# Recognition of a CheY-like response regulator by a helical minibinder

An exposed methionine, directly after two glutamates, marks the binding site on this CheY-like response regulator from Hyphomicrobiales. Its helix mixes nonpolar and acidic side chains, and a neighbouring loop adds basic ones. The binder is a helical protein of 92 residues. All structures and changes in binding described here come from computation, not measurement.

Target sequence: MADKRTVLVVEDEEMLLSAVTMEFEDAGFAVLSAGTAEEAYGLLQGAGRVDLLFTDIRLPGQLDGWDLAERARVLHPALPVIYVTGYSAEQPRQVSESVLVMKPYRMTAIMSAAQQLGVE

Starting binder: QKRIKKLIRKFKKYIFRLRKAIKNAERNEDDEEAVKEKWMYYANRLEEAELFIDYLLEKVKDKELKKELLELQEELEDLKIEIEKYLKKFSQ

This is the structural model for those sequences.
């Protein structure tokens, strides 16, 4: 039985979502994807296993990536989080055991963040 | 390399939408702060796209797909020139 790690990728831009999905798939992850924090939260409620949350901070809808990570930790208290952001002026609301990556990012930076969090 | 071909197609759609958004922003003048923030957003999107093209160029073996990526890279450079014109307005 393959015990495949699962990442939830939350990104509203279709091209970026596809690129990040491909990189995680190439690294051996199963990928769940969402374009809004609300959609992502629904997947977290239904998913049996999520080992990593990757989320853009700015998302369409009422919830942002900060809100999503906080709610995800209620469901999955130890879930590692990678946030991506384009603004250095935003007030960080990072959950513990998380990595913040500035845009623009290289895919290697995303994979390095996953390794830093102990997710392989 | 079917996945990479699919990604390139999505990337073309992304660039097309970005070009249209940039052109629309040229016609609309909101207050100065809103316009500046919008152009910074587009500049960041172009830098992400450039990094992504470099990433794809490292993965692609097919000569025709490389050629397509190089053409997209040229299109991104044209968009950078357009954005730089507007960012210079706000560098004063």
């Amino acid at each position: 039985m393959a015990d495949k790690r699962t990442v939830l990728v939350v990104e509203d831009e279709e091209m970026l979502l596809s690129a990040v999905t491909m990189e995680f798939e190439d690294a051996g992850f199963a990928v769940l994807s969402a374009g809004t924090a609300e959609e992502a939260y629904g997947l977290l409620q239904g998913a049996g296993r999520v080992d990593l949350l990757f989320t853009d901070i700015r998302l369409p809808g009422q919830l942002d990536g900060w809100d999503l990570a906080e709610r995800a930790r209620v469901l999955h208290p130890a879930l590692p989080v990678i946030y991506v952001t384009g603004y250095s002026a935003e007030q960080p609301r990072q959950v513990s055991e998380s990595v913040l990556v500035m845009k623009p990012y290289r895919m290697t930076a995303i994979m390095s963040a996953a390794q830093q969090l102990g997710v392989e | 390399q079917k996945r990479i071909k699919k990604l390139i197609r999505k990337f073309k759609k992304y660039i097309f939408r970005l070009r249209k958004a940039i052109k629309n922003a040229e016609r609309n003048e909101d207050d100065e702060e809103a316009v500046k923030e919008k152009w910074m957003y587009y500049a960041n999107r172009l830098e992400e796209a450039e990094l992504f093209i470099d990433y794809l160029l490292e993965k692609v073996k097919d000569k025709e797909l490389k050629k397509e990526l190089l053409e997209l890279q040229e299109e991104l450079e044209d968009l950078k020139i357009e954005i730089e014109k507007y960012l210079k307005k706000f560098s004063q």

On binder helix 1, Leu7, Phe11 and Tyr14 cover the target's Met15, Ala19 and Met22, while Arg3, Lys10 and Arg17 pair with nearby acids. Binder helix 2 meets the same target helix through Phe52 and Tyr55, and the target loop from Lys103 to Arg106 through Glu47, Glu48 and Leu51. Each candidate is made from, and compared with, the best design so far, called the parent.

## The surface around target Met22

The L56N variant is predicted to bind far less tightly than the parent. Binder Leu56 has no lasting contact with the target, yet with asparagine there the complex cannot be modelled reliably. The contacts do not explain this, though the leucine may support the binder's own fold.

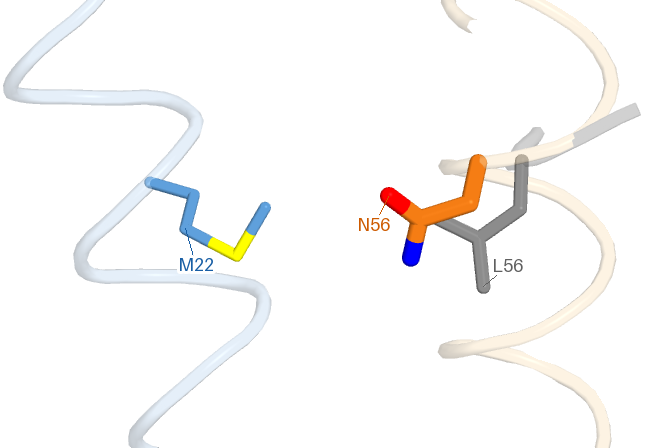
L56N near target Met22, with the old side chain in gray, the new one in orange and the target residue in blue. Each close-up shows one of several predicted models, with close polar atoms joined by dashes; the text goes by what most predictions agree on, which may be fewer bonds.

The predicted affinity of R3I comes out behind the parent's. Binder Arg3 lies against target Met22 and forms salt bridges with Glu25 and Asp26. The variant has no dependable placement, plausibly because isoleucine offers those acids no countercharge.

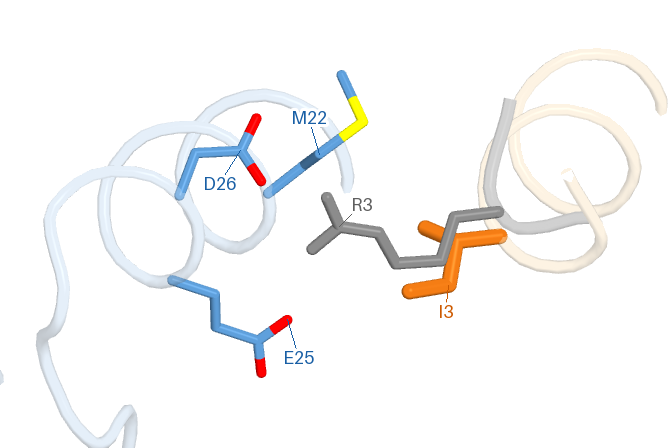
R3I beside target Met22, Glu25 and Asp26.

R3H+L7M+R17Y+F52Y is modelled as a strongly affinity-reducing change. It removes the arginines paired with target Glu13, Glu25 and Asp26, and alters the leucine and phenylalanine that meet over target Ala19. No clear binding mode emerges, and no single substitution can be blamed.

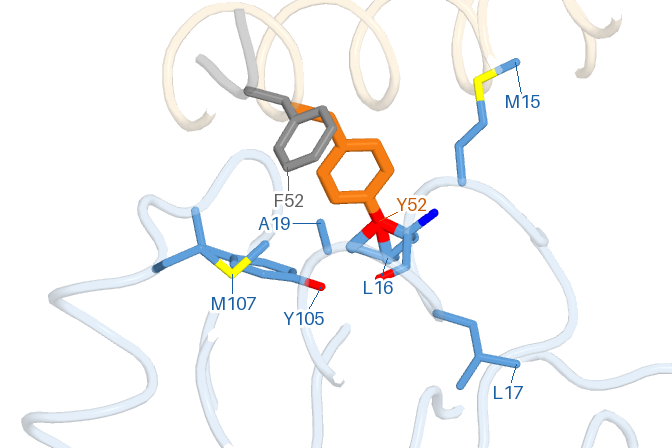
F52Y among target residues including Met15, Ala19 and Met107.

L7M+E48A+Y55E+L56H greatly decreases the binder's computed affinity. In the parent, Leu7 touches target Ala19 and Met22, Glu48 pairs with target Lys103, and Tyr55 hydrogen-bonds to target Glu23. A glutamate facing Glu23 could be repelled, but the variant's geometry is uncertain and the other substitutions may contribute.

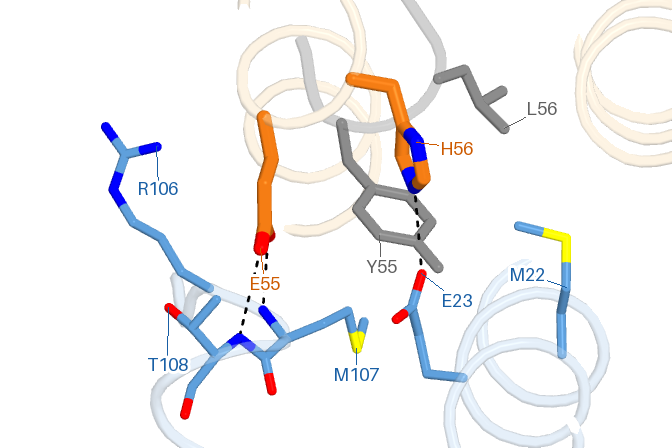
Y55E+L56H near target Met22, Glu23, Arg106 and Met107.

R3K+F11D+F52A+Y55R appears to impair predicted binding severely. The binder gives up the aromatic rings that cover target Met15, Ala19 and Met107, and finds no well-defined position. Lost nonpolar surface is a likely cause, though the individual effects cannot be separated. The starting design remains the parent.

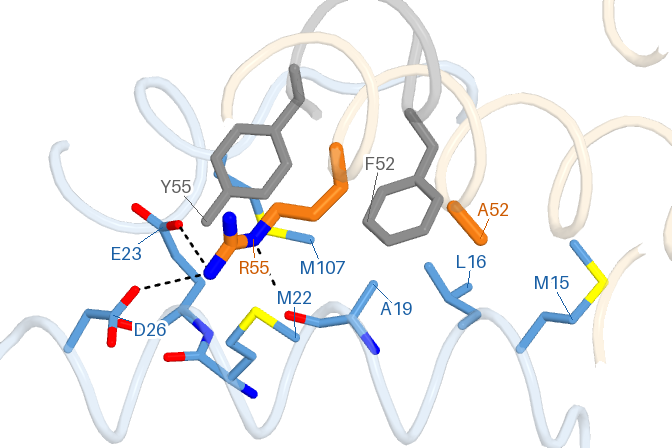
F52A+Y55R facing target Met15, Ala19, Glu23 and Met107.

## The edge at target Glu14

The K10D variant is expected to bind less tightly than the parent. Binder Lys10 forms a salt bridge with target Glu14 and a hydrogen bond with Ser18. Aspartate would bring like charge toward Glu14, which may be why no reliable complex is found.

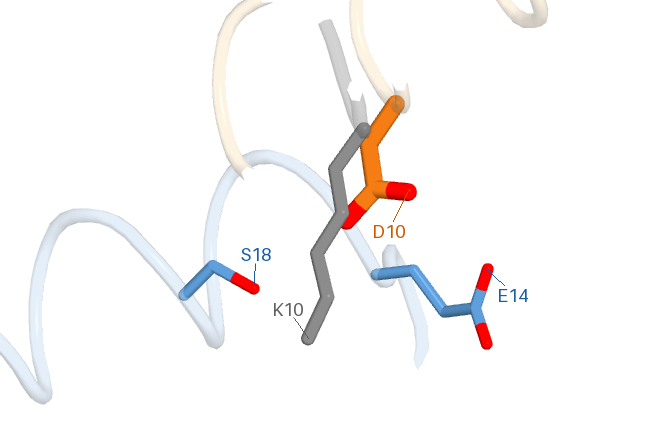
K10D beside target Glu14 and Ser18.

Set against the parent, the predicted affinity of K10L comes out far ahead. Leucine gives up the lysine's polar contacts and rests against target Glu14 and Met15. An exposed ion pair often yields little, because water solvates its partners well, so covering the methionine and the glutamate's carbon stem is probably worth more. Aspartate would offer neither benefit. K10L is carried forward.

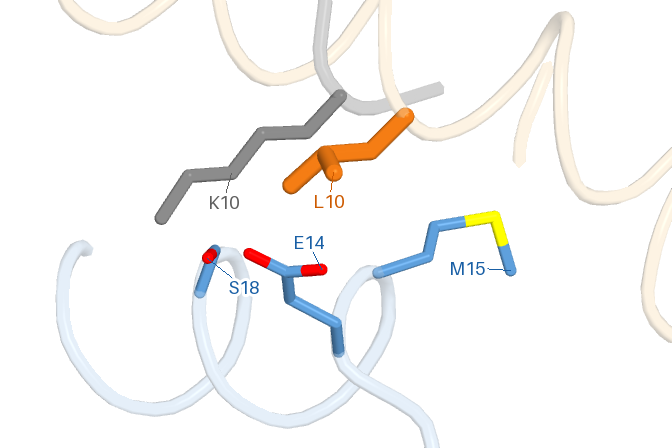
K10L with target Glu14, Met15 and Ser18.

K6R is computed to be roughly affinity-neutral. Binder Lys6 only grazes target Ser18, whereas Arg6 forms a salt bridge with target Glu14, as does binder Lys13. Ion pairs at this edge again seem to add little, and the substitution is not kept.

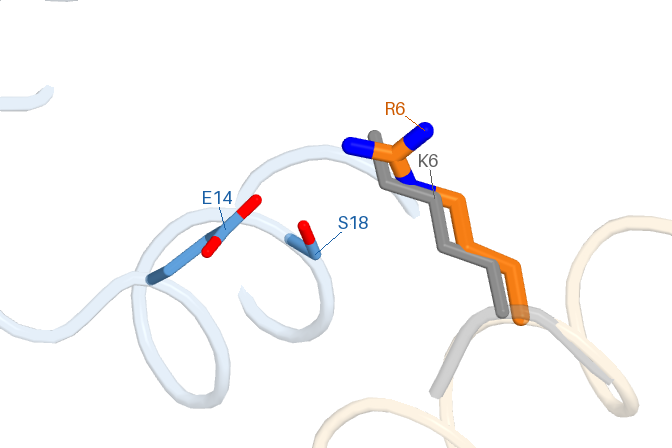
K6R near target Glu14 and Ser18.

## Binder helix 2 and the target loop

L51G decreases the binder's predicted affinity. Binder Leu51 lies across target Pro104, Tyr105 and Arg106, and glycine keeps none of this packing. Neighbours adjust, with binder Phe52 leaving target Met15 for Tyr105 and Met107. Both the lost side chain and glycine's low helix propensity may matter.

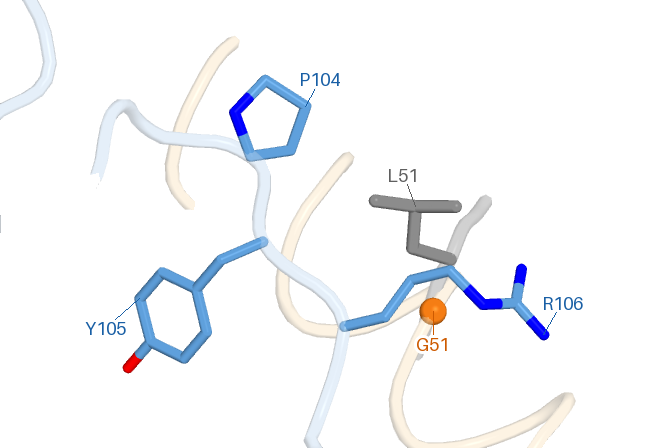
L51G against target Pro104, Tyr105 and Arg106.

N44F+E48L+L51W+F52Y appears to weaken modelled binding greatly. Binder Phe44 newly reaches target Gly86, Tyr87 and Lys103, Leu48 adds target Lys103, and Tyr52 adds target Met107, while Trp51 loses target Pro104. These mostly added contacts do not account for the result. The larger side chains may simply fit poorly.

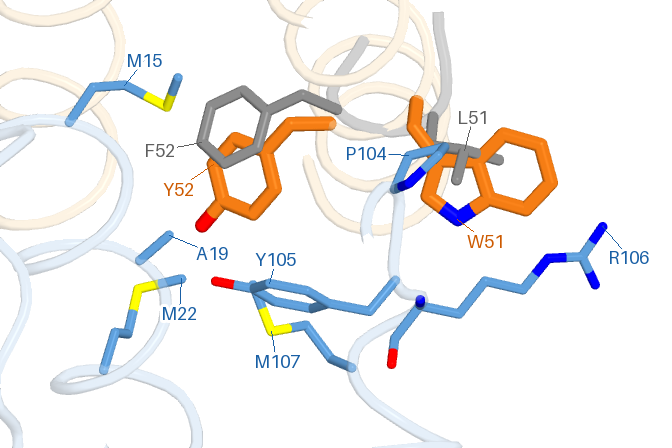
L51W+F52Y with target Met15, Ala19 and Pro104 through Met107.

The R17A+E48L+Y55F+K59R candidate is predicted to form a weaker complex than the parent. Binder Leu48 packs more widely on the target loop and Leu16, and Arg59 adds target Asp26 to its pairing with Glu23. However, Ala17 loses the salt bridge to target Glu13, and Phe55 the hydrogen bond to target Glu23. These polar losses may outweigh the gains.

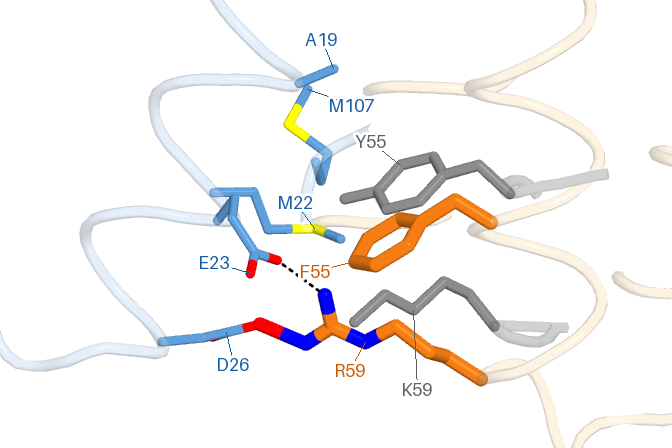
Y55F+K59R near target Met22, Glu23, Asp26 and Met107.

The computed affinity of R45M+D54E+E82K+F90L comes out ahead of the parent's. Binder Asp54 has no steady partner, but glutamate, longer by a methylene, forms a salt bridge with target Arg106. Binder Glu48 also gains packing on target Leu16. The other substituted positions make no lasting target contact before or after, although R45M removes a positive charge that starts out near target Lys103. The new bridge is a plausible cause but is not tested alone. All four substitutions pass into the parent.

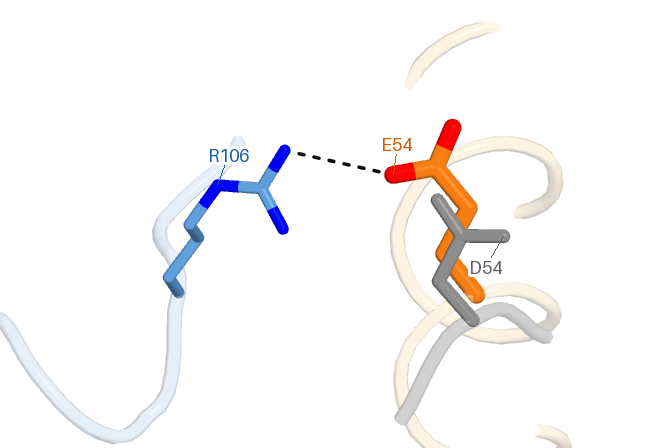
D54E beside target Arg106.

E37F is predicted to be essentially affinity-neutral and is not retained. Neither glutamate nor phenylalanine at this binder position engages the target, so the ring presumably has nothing to cover.

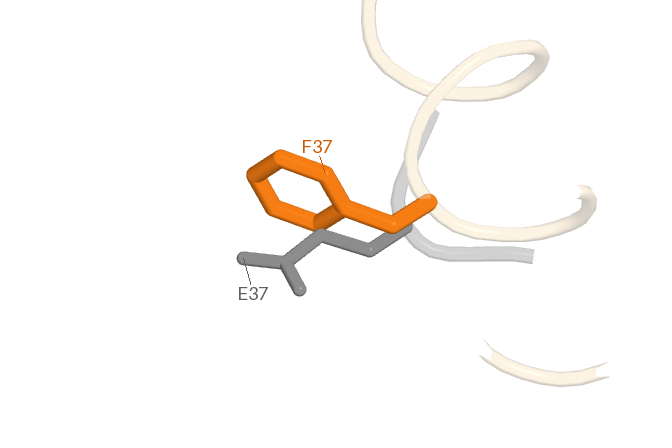
E37F, with no target residue close enough to be drawn.

## Along the target helix, from Glu13 to Asp26

L10E+M40F+Y55L+K59R sharply lowers the binder's modelled affinity. Binder Glu10 loses the packing on target Glu14 and Met15, and Leu55 keeps only target Met107 from the tyrosine's broad footprint. Binder Phe40 stays out of contact, while Arg59 again reaches target Asp26. The whole binder shifts, parting its Arg3 from target Asp26 and bringing its Glu48 near the like charges of target Glu11 and Asp12. The result agrees with K10D in disfavoring an acid at position 10, though the cause here may be shared.

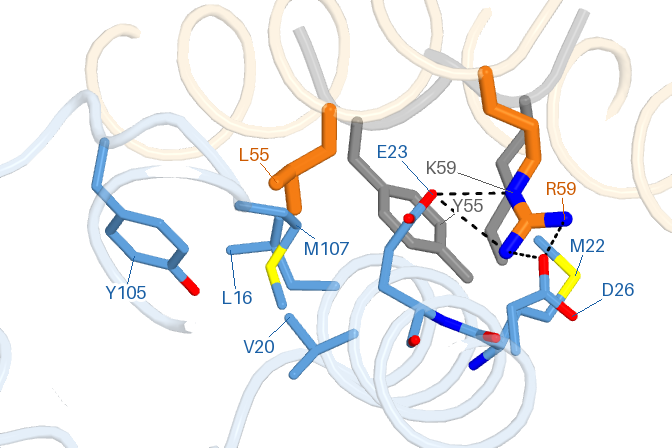
Y55L+K59R near target Met22, Glu23, Asp26 and Met107, with the old binder laid onto the new pose.

Y14V appears to impair predicted binding greatly. Binder Tyr14 lies over target Glu13 and Met15, whereas valine merely brushes the methionine. Binder Glu48 and Phe52 also lose touch with target Leu16, suggesting that the ring helps to seat both helices.

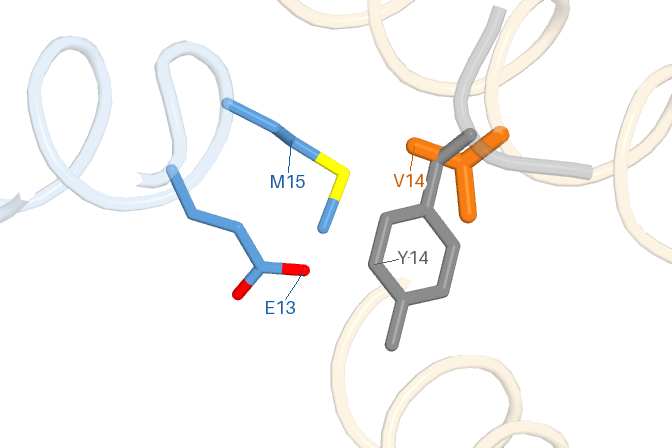
Y14V beside target Glu13 and Met15.

## The rim of the interface

The N44I variant is expected to bind about as tightly as the parent. Binder Asn44 has no regular partner, and isoleucine only skims target Gly86. Binder Glu48 gains a hydrogen bond to the backbone of target Tyr105, while binder Phe52 loses target Leu16, changes that may offset each other. The parent stands.

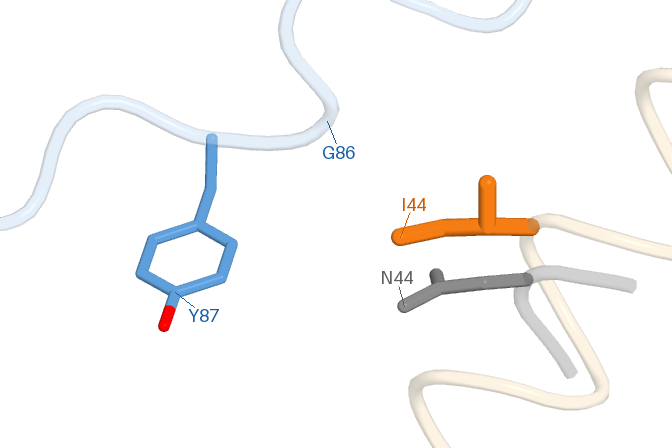
N44I near target Gly86 and Tyr87.

The predicted affinity of A21Q comes out about even with the parent's. Neither side chain at binder position 21 holds a contact with the target, and the substitution is left behind.

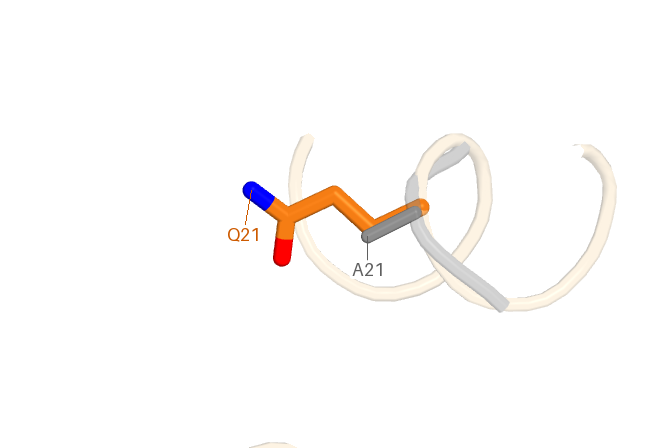
A21Q, with no target residue near enough to show.

## The whole interface

The best design carries K10L+R45M+D54E+E82K+F90L and is predicted to bind far more tightly than the starting binder.

Final binder: QKRIKKLIRLFKKYIFRLRKAIKNAERNEDDEEAVKEKWMYYANMLEEAELFIEYLLEKVKDKELKKELLELQEELEDLKIKIEKYLKKLSQ

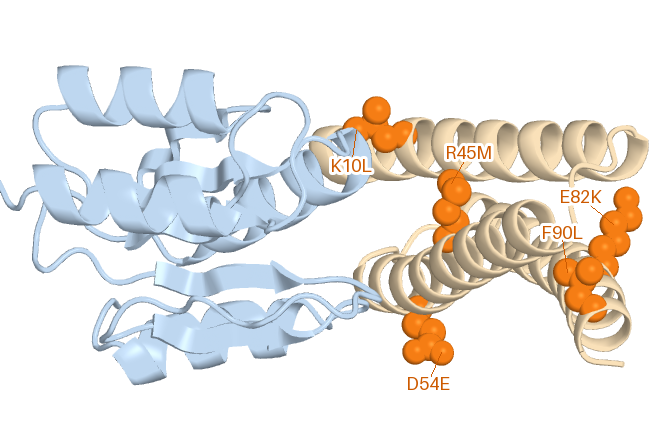
The final complex, with the target in pale blue, the binder in pale orange and side chains that differ from the start as orange spheres.

The predictions favor a nonpolar cover over target Met15, made of binder Leu10 and the rings of Phe11, Tyr14 and Phe52. Binder Leu7 and Tyr55 extend it over target Ala19 and Met22, with the tyrosine also hydrogen-bonding to Glu23, and binder Leu51 holds the target loop. Single substitutions support leucine at positions 10 and 51 and a large ring at 14. The rest of this cover is inferred from contacts and combined substitutions.

Around it, the predictions favor complementary charges: binder Arg3 for target Glu25 and Asp26 and, less certainly, Arg17 for target Glu13, Glu54 for target Arg106 and Lys59 for target Glu23. They are indifferent to extra ion pairs at target Glu14 and to the lone substitutions at binder positions 21, 37 and 44. They disfavor an acid at position 10, smaller side chains at 14 or 51, several bulky replacements together along helix 2, and a polar residue in place of Leu56, even though that leucine has no steady contact with the target.